# Mutating a minibinder against a polyketide cyclase

The target was a polyketide cyclase, or possibly one domain of it: MMQTSMLKKSAITILVITGLFTSVNAQQKESKEDLLKQVKALTAANAAIQKNLQVFDTLDFTVFSNRDWRRLHESHARDILVHFPDGHVEKGLDQHIKTLDAMFVYAPDTRIKEHPIRIGSGNITAVMGWMEGTFTEPMPAGNGQFIQPTGKKFRIPMATIGIWKDGVMTEEYLFWDNKTYMDQILGK

The starting design was a minibinder of 64 residues: MSILERIEDFAERFFEENGDDQSFEEFADAYRRSNGGDDDFDPDAFFAMYQFFFSFREDYRRRR

Predicted complex (target, then binder):
Amino acid sequence: MMQTSMLKKSAITILVITGLFTSVNAQQKESKEDLLKQVKALTAANAAIQKNLQVFDTLDFTVFSNRDWRRLHESHARDILVHFPDGHVEKGLDQHIKTLDAMFVYAPDTRIKEHPIRIGSGNITAVMGWMEGTFTEPMPAGNGQFIQPTGKKFRIPMATIGIWKDGVMTEEYLFWDNKTYMDQILGK
Amino acid sequence: MSILERIEDFAERFFEENGDDQSFEEFADAYRRSNGGDDDFDPDAFFAMYQFFFSFREDYRRRR
């Protein structure tokens, strides 16, 4: 009776320990598989961010700086929303092209050559660049009037926050200090 | 008085009469009408007029 009781306790103890090892091993395998899925997802998300940042570089350095509006759709959705620093919102790619093109009327050498700060997370990019040029042609001032060129150079920092879907921006937020820009080009 | 000085004077009056929370579109419409214009807003002037609005509103706000 005593020896039979000890054998039953030993068998139960072995079964419990074996069940605990099996359960721990299954949980570790499930956890490892979950971690590998997370790594794969994070790797793909990072690759998407890097591609968006590259598209934004090409936008500024090549498309914008060469006034090549045929290519603006490579970075901008047709129905893009463009937010200006004061809260003004411009709707649509065609309207945004007109706004961008107006800059080159009075400063045909307008360009962005560098993005010293480039950050991305999820579907969002934040990029700081330098916009530079020279006020060399008459600036249309509405009502058929023109501000005569000063010949002054400008170099201002600009920041852009981009919201991306399917490899293009569907929204962007533009930031610059407009007083600094106007003071530079007008020679004030 | 230069063109820029006239636009600045117009902007100051516009903000005094209407407040500084008006939209750019409201400003641009008022400016166009101040010279008797009936035409659509000149798209080549859009960005320049936006910059004037933004700059002069900031100046107006600082002086208050």
């Amino acid at each position: 009776m005593m020896q039979t009781s000890m054998l039953k306790k030993s068998a139960i103890t072995i079964l419990v320990i074996t069940g605990l090892f099996t359960s721990v091993n299954a949980q570790q395998k499930e956890s490892k598989e979950d971690l590998l899925k997370q790594v794969k997802a994070l790797t793909a998300a990072n690759a998407a961010i890097q591609k968006n940042l590259q598209v934004f570089d090409t936008l500024d350095f090549t498309v914008f700086s060469n006034r090549d509006w045929r290519r603006l759709h490579e970075s901008h959705a047709r129905d893009i929303l463009v937010h200006f620093p004061d809260g003004h919102v411009e709707k649509g790619l065609d309207q945004h092209i007109k706004t961008l093109d107006a800059m080159f009327v009075y400063a045909p050498d307008t360009r962005i050559k560098e993005h010293p700060i480039r950050i991305g997370s999820g579907n969002i990019t934040a990029v700081m660049g330098w916009m530079e040029g020279t006020f060399t042609e008459p600036m249309p001032a509405g009502n058929g009037q023109f501000i005569q060129p000063t010949g002054k150079k400008f170099r201002i920092p600009m920041a852009t926050i981009g919201i991306w879907k399917d490899g293009v921006m569907t929204e962007e937020y533009l930031f610059w200090d407009n007083k600094t820009y106007m003071d530079q080009i007008l020679g004030k | 008085m230069s063109i820029l000085e006239r636009i600045e004077d117009f902007a100051e009056r516009f903000f005094e009469e209407n407040g500084d929370d008006q939209s750019f579109e409201e400003f641009a419409d008022a400016y166009r009408r101040s010279n008797g214009g009936d035409d659509d807003f000149d798209p080549d002037a859009f960005f320049a007029m936006y910059q004037f609005f933004f700059s002069f509103r900031e100046d107006y706000r600082r002086r208050r």

The site combined a largely hydrophobic surface, including target F84, M103, M139, I147, W176, Y181 and M182, with polar residues such as target D86, H88, N143, Q145 and K179. Helix 3 of the binder supplied most of the contacts, with support from helices 1 and 2.

All structures and binding outcomes described here were computed, and none was measured. Each candidate was made by mutating the parent, meaning the best binder design up to that point.

## 1. M49R

M49R, in helix 3, was predicted to weaken binding greatly and was dropped. The methionine had only grazed target A141, yet with arginine the binder could not be placed with confidence. So faint a contact explained little, although a long, charged side chain may have fitted poorly beside target M139, P140 and I147.

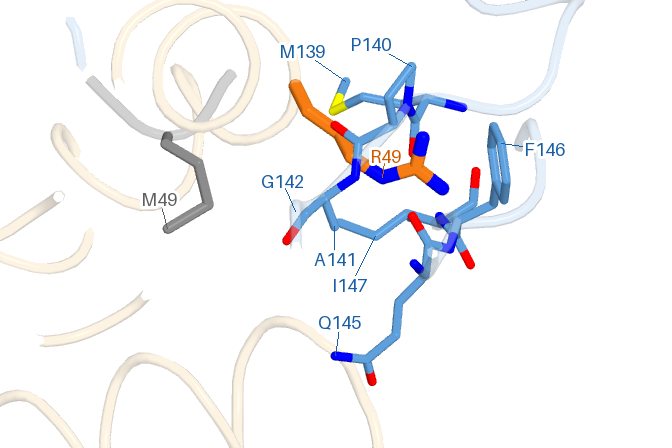
M49R laid onto the parent's pose near target M139, A141 and I147, with the old side chain gray, the new one orange and target residues blue. In every panel, a dashed line is a polar contact in that particular model; a bond that most other predictions lack is treated as absent in the text.

## 2. R32K and S55T

With R32K in helix 2 and S55T in helix 3, predicted affinity stayed about level, and the parent was kept. Lysine, like arginine, only brushed target N143. Serine had lain loosely against target N178, K179 and M182, whereas threonine hydrogen-bonded to N178 and rested on M182. These closer contacts brought no net benefit.

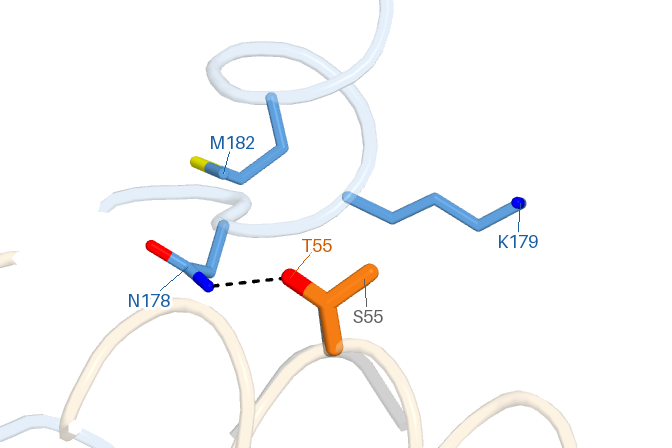
S55T beside target N178, K179 and M182.

## 3. F53R

F53R, in helix 3, made the modelled interaction much weaker and was discarded. Phenylalanine had made only marginal contact with target D86. Arginine might seem a natural partner for that acid, but the candidate had no reliable binding pose. The contacts did not explain this; perhaps the ring supported the binder's own fold.

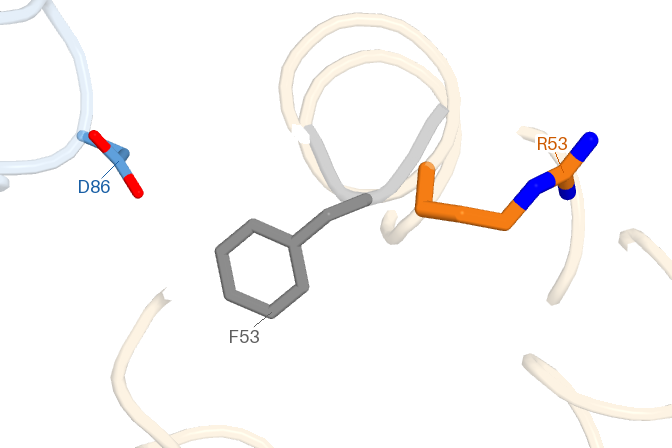
F53R laid onto the parent's pose near target D86.

## 4. F54G

F54G, in helix 3, was predicted to strengthen binding greatly, and this candidate became the parent. The ring had lain against target P85, D86 and N178, while glycine scarcely reached N178. Elsewhere, binder P43, F46 and Y50 gained packing against target K98, F84 and P85, respectively. Binder Q51 stopped packing against target N178, and binder R57 lost its salt bridge to target D86.

One reading is that a bulky ring at this mostly polar spot had kept the rest of the helix from settling into place.

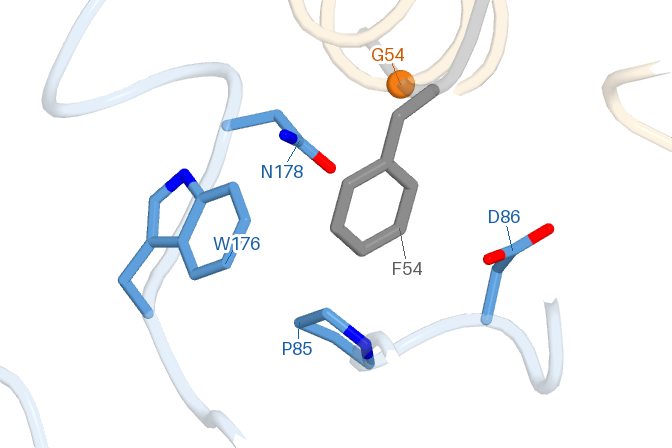
F54G with target P85, D86, W176 and N178.

## 5. R32V and N35E

After R32V and N35E, both in helix 2, predicted affinity fell steeply, so neither was kept. Binder R32 had grazed target N143 and binder N35 had packed against it; the candidate's placement was uncertain. Valine's low helix propensity or the shift toward negative charge could have been responsible, but the pair did not separate these possibilities.

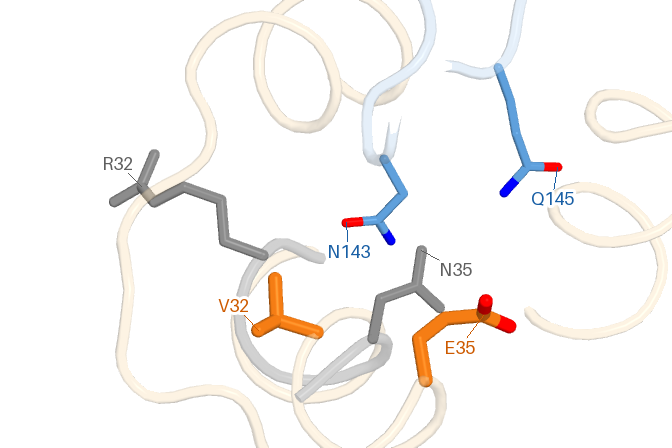
R32V and N35E near target N143 and Q145.

## 6. R6N

The predicted effect of R6N, in helix 1, was roughly neutral, and the parent stayed. Arginine had hydrogen-bonded to target Q145, whereas the shorter asparagine made no lasting contact. That bond apparently contributed little, as is common when water can replace a polar partner.

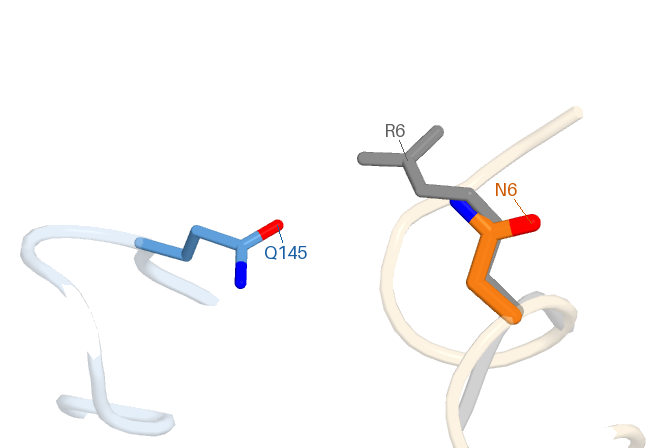
R6N and target Q145.

## 7. F47S and Y50D

Together, F47S and Y50D in helix 3 had a strongly negative predicted effect and were rejected. Binder F47 had nestled against target M103, W176 and Y181. Binder Y50 had contacted target F84, P85, D86 and W176, hydrogen-bonding to the side chain and backbone of D86.

No dependable pose remained. Removing both rings probably sacrificed much buried surface, and the new aspartate may have repelled target D86, though neither mutation was tested alone.

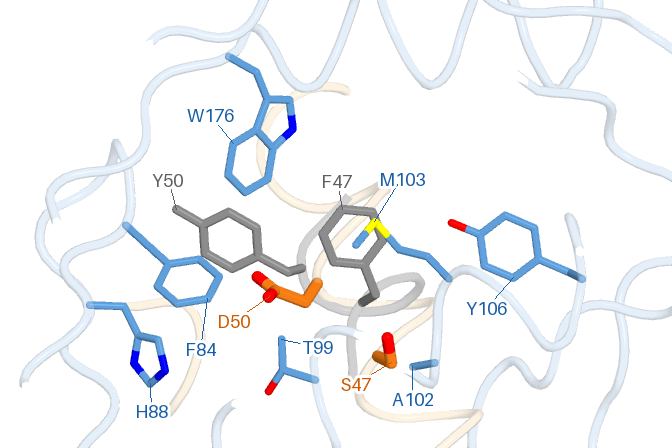
F47S and Y50D laid onto the parent's pose among target F84, H88, M103 and W176.

## 8. Y31V and R57Q

Y31V in helix 2, paired with R57Q in helix 3, was predicted to weaken binding severely, and the parent was retained. Tyrosine had hydrogen-bonded to target Q145 and the backbone of target A141, while arginine had hardly reached target D86. The candidate could not be positioned reliably. Valine's side chain cannot form such bonds, but lost packing within the binder, or R57Q, could also have mattered.

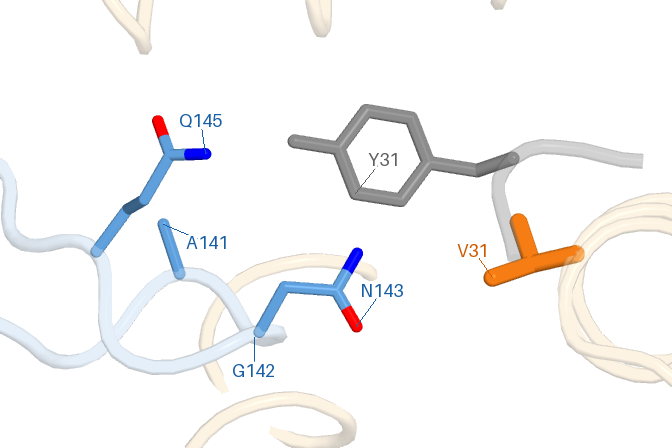
Y31V near target A141, G142, N143 and Q145.

## 9. F24L

With F24L in helix 2, the modelled interaction got much weaker, and the mutation was set aside. Phenylalanine had rested on target H88, which leucine only skimmed. Other contacts shifted too: binder Y50 gained packing against target H88, while binder Y31 lost its hydrogen bond to target Q145 and binder P43 left target K98. No single contact clearly explained the result; the ring may have helped hold the helices in position.

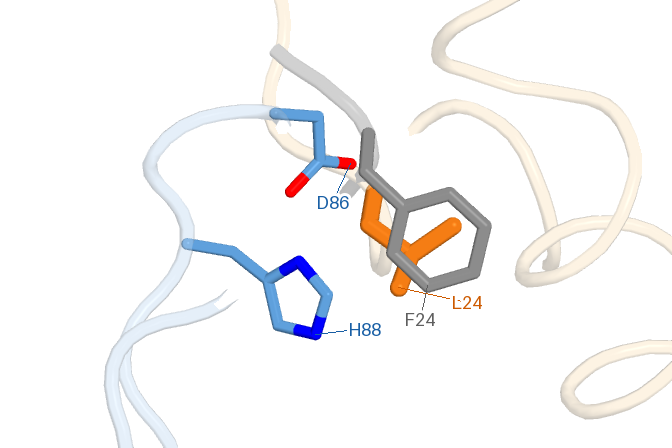
F24L beside target D86 and H88.

## 10. Q51R and F56Q

Q51R and F56Q, both in helix 3, sent predicted affinity sharply down and were not carried forward. Binder Q51 had hydrogen-bonded to target W176 and N178 and packed among W176, Y181 and M182. Binder F56 had merely brushed target K188. The candidate lacked a convincing pose. Arginine was plausibly too large or too charged for the space at position 51, although F56Q could have contributed.

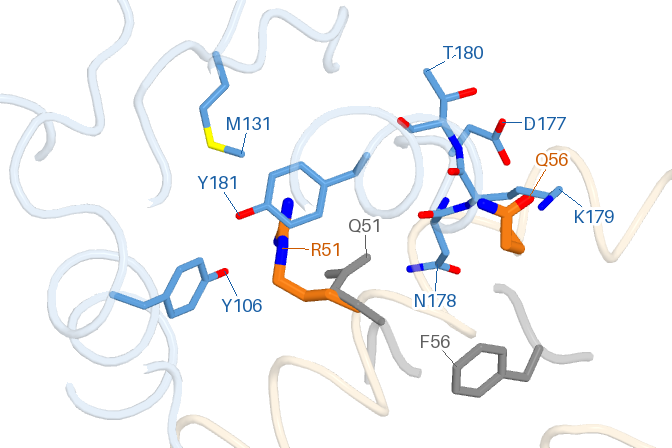
Q51R and F56Q laid onto the parent's pose near target Y106, N178, K179 and Y181.

## 11. A48L and Y50E

For A48L with Y50E, in helix 3, the predicted effect was strongly negative, leaving the parent in place. Alanine had sat against target M139, and tyrosine had combined aromatic packing with hydrogen bonding to target D86. The new contacts could not be assigned with confidence. As in candidate 7, an acid replaced tyrosine beside an acidic target residue, a likely liability, but leucine may also have crowded target M139.

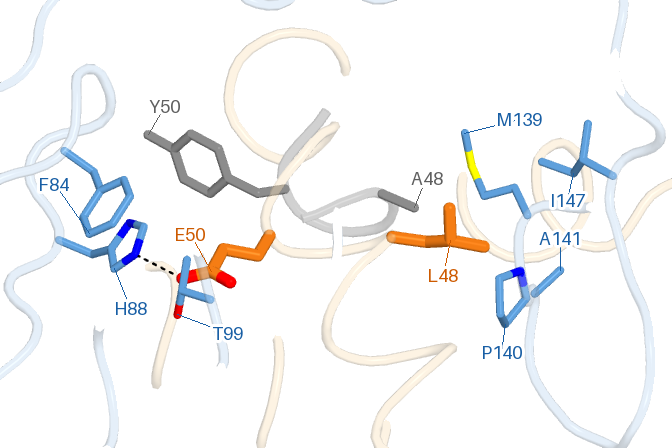
A48L and Y50E with target F84, H88, M139 and I147.

## 12. A48P and Q51A

When A48P and Q51A were made in helix 3, predicted affinity rose, and both entered the parent. Proline kept the contact with target M139 and added target Y106. Alanine gave up glutamine's hydrogen bonds to target W176 and N178 but still lay against Y181 and M182. Binder Y50 gained packing with target N178, while binder F24 lost it with target H88, and binder S55 and R62 with target K179.

Compact nonpolar side chains may have suited this aromatic, methionine-rich surface, despite proline's usual cost in a helix. Neither mutation could be credited alone.

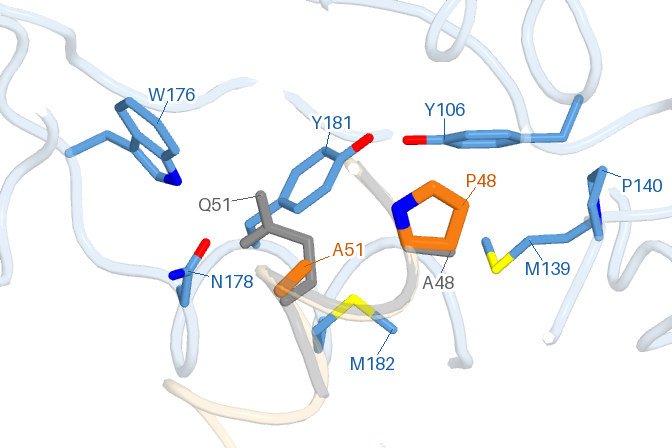
A48P and Q51A among target Y106, M139, W176, Y181 and M182.

## 13. N35Q and F52L

N35Q in helix 2 and F52L in helix 3 made the modelled interaction stronger, giving a new parent. Binder position 35 traded packing against target N143 for a hydrogen bond to target Q145. Phenylalanine had touched target M139, I147 and M182, of which leucine retained only M182.

Binder E8 gained a salt bridge to target K188, and binder A45 and F47 gained packing with target A141 and T99, respectively. Losses included the bond from binder Y31 to the target A141 backbone. Glutamine's reach, leucine's smaller bulk, or both may have improved the fit.

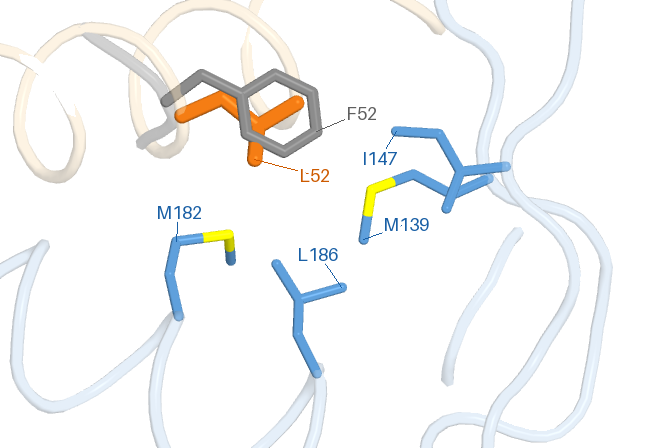
F52L with target M139, I147, M182 and L186.

## 14. P43A and M49L

P43A and M49L, in helix 3, left predicted affinity essentially unchanged and were not adopted. Proline had packed against target K98, whereas alanine only grazed K98 and A102. Leucine preserved methionine's contact with target A141. Set beside M49R, this suggested that binder position 49 accepted another hydrophobic residue more readily than a charged one.

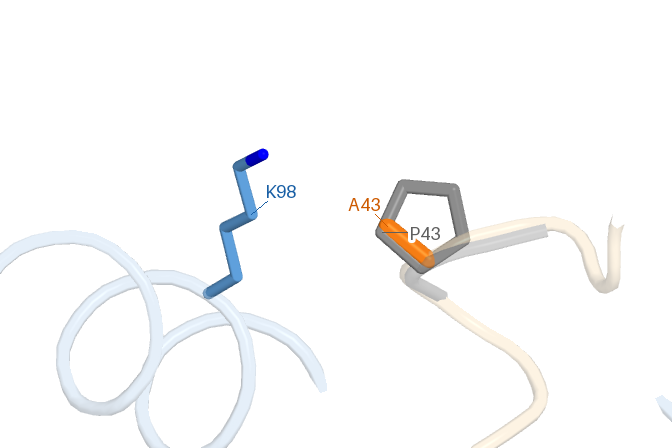
P43A beside target K98.

## 15. R6Q and D44A

With R6Q in helix 1 and D44A in helix 3, the modelled interaction held about steady, so the parent remained. Glutamine lost arginine's hydrogen bond to target Q145. Alanine removed a negative charge near target D101 and kept contact with target P140, but not V105. Binder E8 and Q35 also lost their bonds to target K188 and Q145. Any relief of repulsion may have been small or offset by these losses.

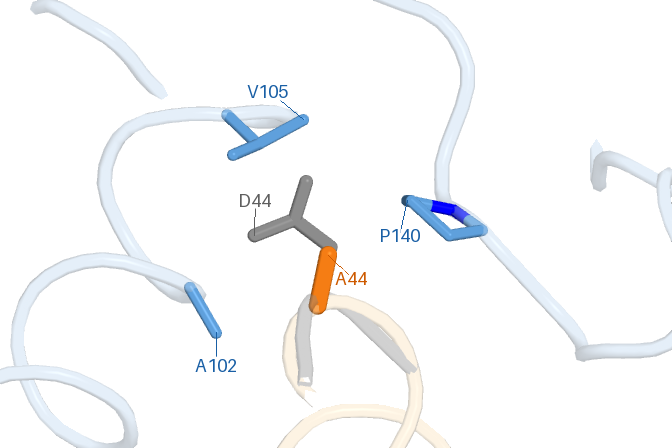
D44A near target A102, V105 and P140.

## 16. E16A and P43A

E16A in helix 1 and P43A in helix 3 had little predicted effect, and neither was retained. Binder position 16 made no persistent target contact in either form. At position 43, alanine packed against target K98 as proline had. Together with candidate 14, this suggested that the proline ring was dispensable there.

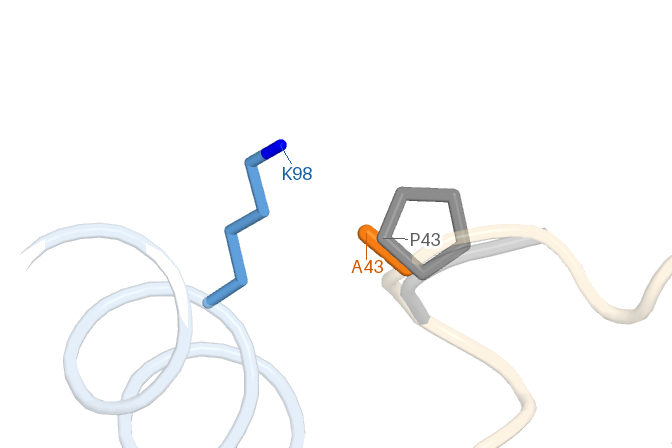
P43A and target K98.

## 17. G37V

G37V, in a binder loop, was predicted to leave binding about the same, and the parent was kept. Valine turned a glancing contact with target N143 into closer packing, while binder A45 lost contact with target A141. A nonpolar group against a polar amide probably offered little.

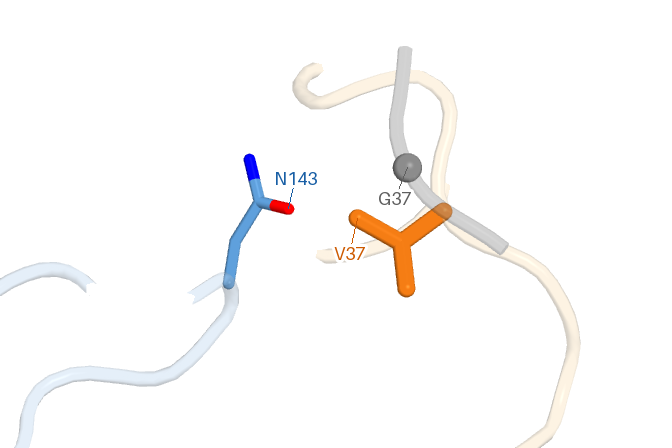
G37V beside target N143.

## The resulting design

Candidate 13 was the best overall, carrying N35Q, A48P, Q51A, F52L and F54G, with predicted binding far stronger than at the start.

Its sequence was: MSILERIEDFAERFFEENGDDQSFEEFADAYRRSQGGDDDFDPDAFFPMYALFGSFREDYRRRR

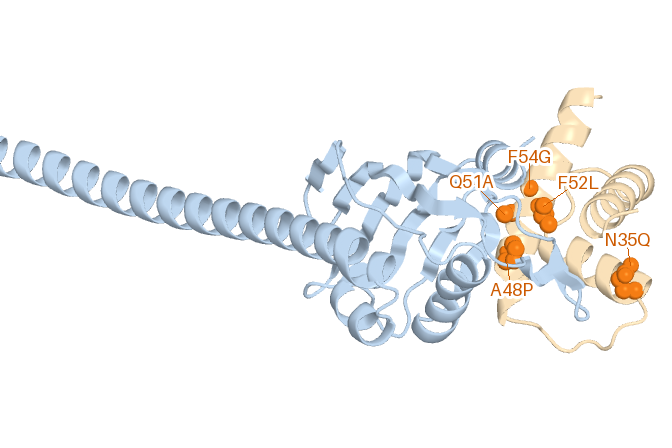
The whole final complex, with the target pale blue, the binder pale orange and side chains that differ from the start as orange spheres.

## What the target asked of a binder

The predictions favored an interface carried by binder helix 3, with aromatic residues at positions 47 and 50. In the final model, F47 lay against target T99, M103, W176 and Y181, while Y50 met target F84 and W176 and hydrogen-bonded to D86. Their importance was an inference, since they were replaced only in paired mutations.

Around these rings, the predictions favored modest size. Glycine at binder position 54 gave the clearest gain. Proline at 48 with alanine at 51 was favored as a pair, as was leucine at 52 with glutamine at 35, and either methionine or leucine served at 49. Binder E8 and D59 formed salt bridges with target K188 and K179, though neither was tested directly.

The changes to avoid were arginine at binder position 49 or 53 and leucine in place of F24. With less certainty, the predictions also disfavored an acid at 50, arginine at 51, and the pairs R32V with N35E and Y31V with R57Q.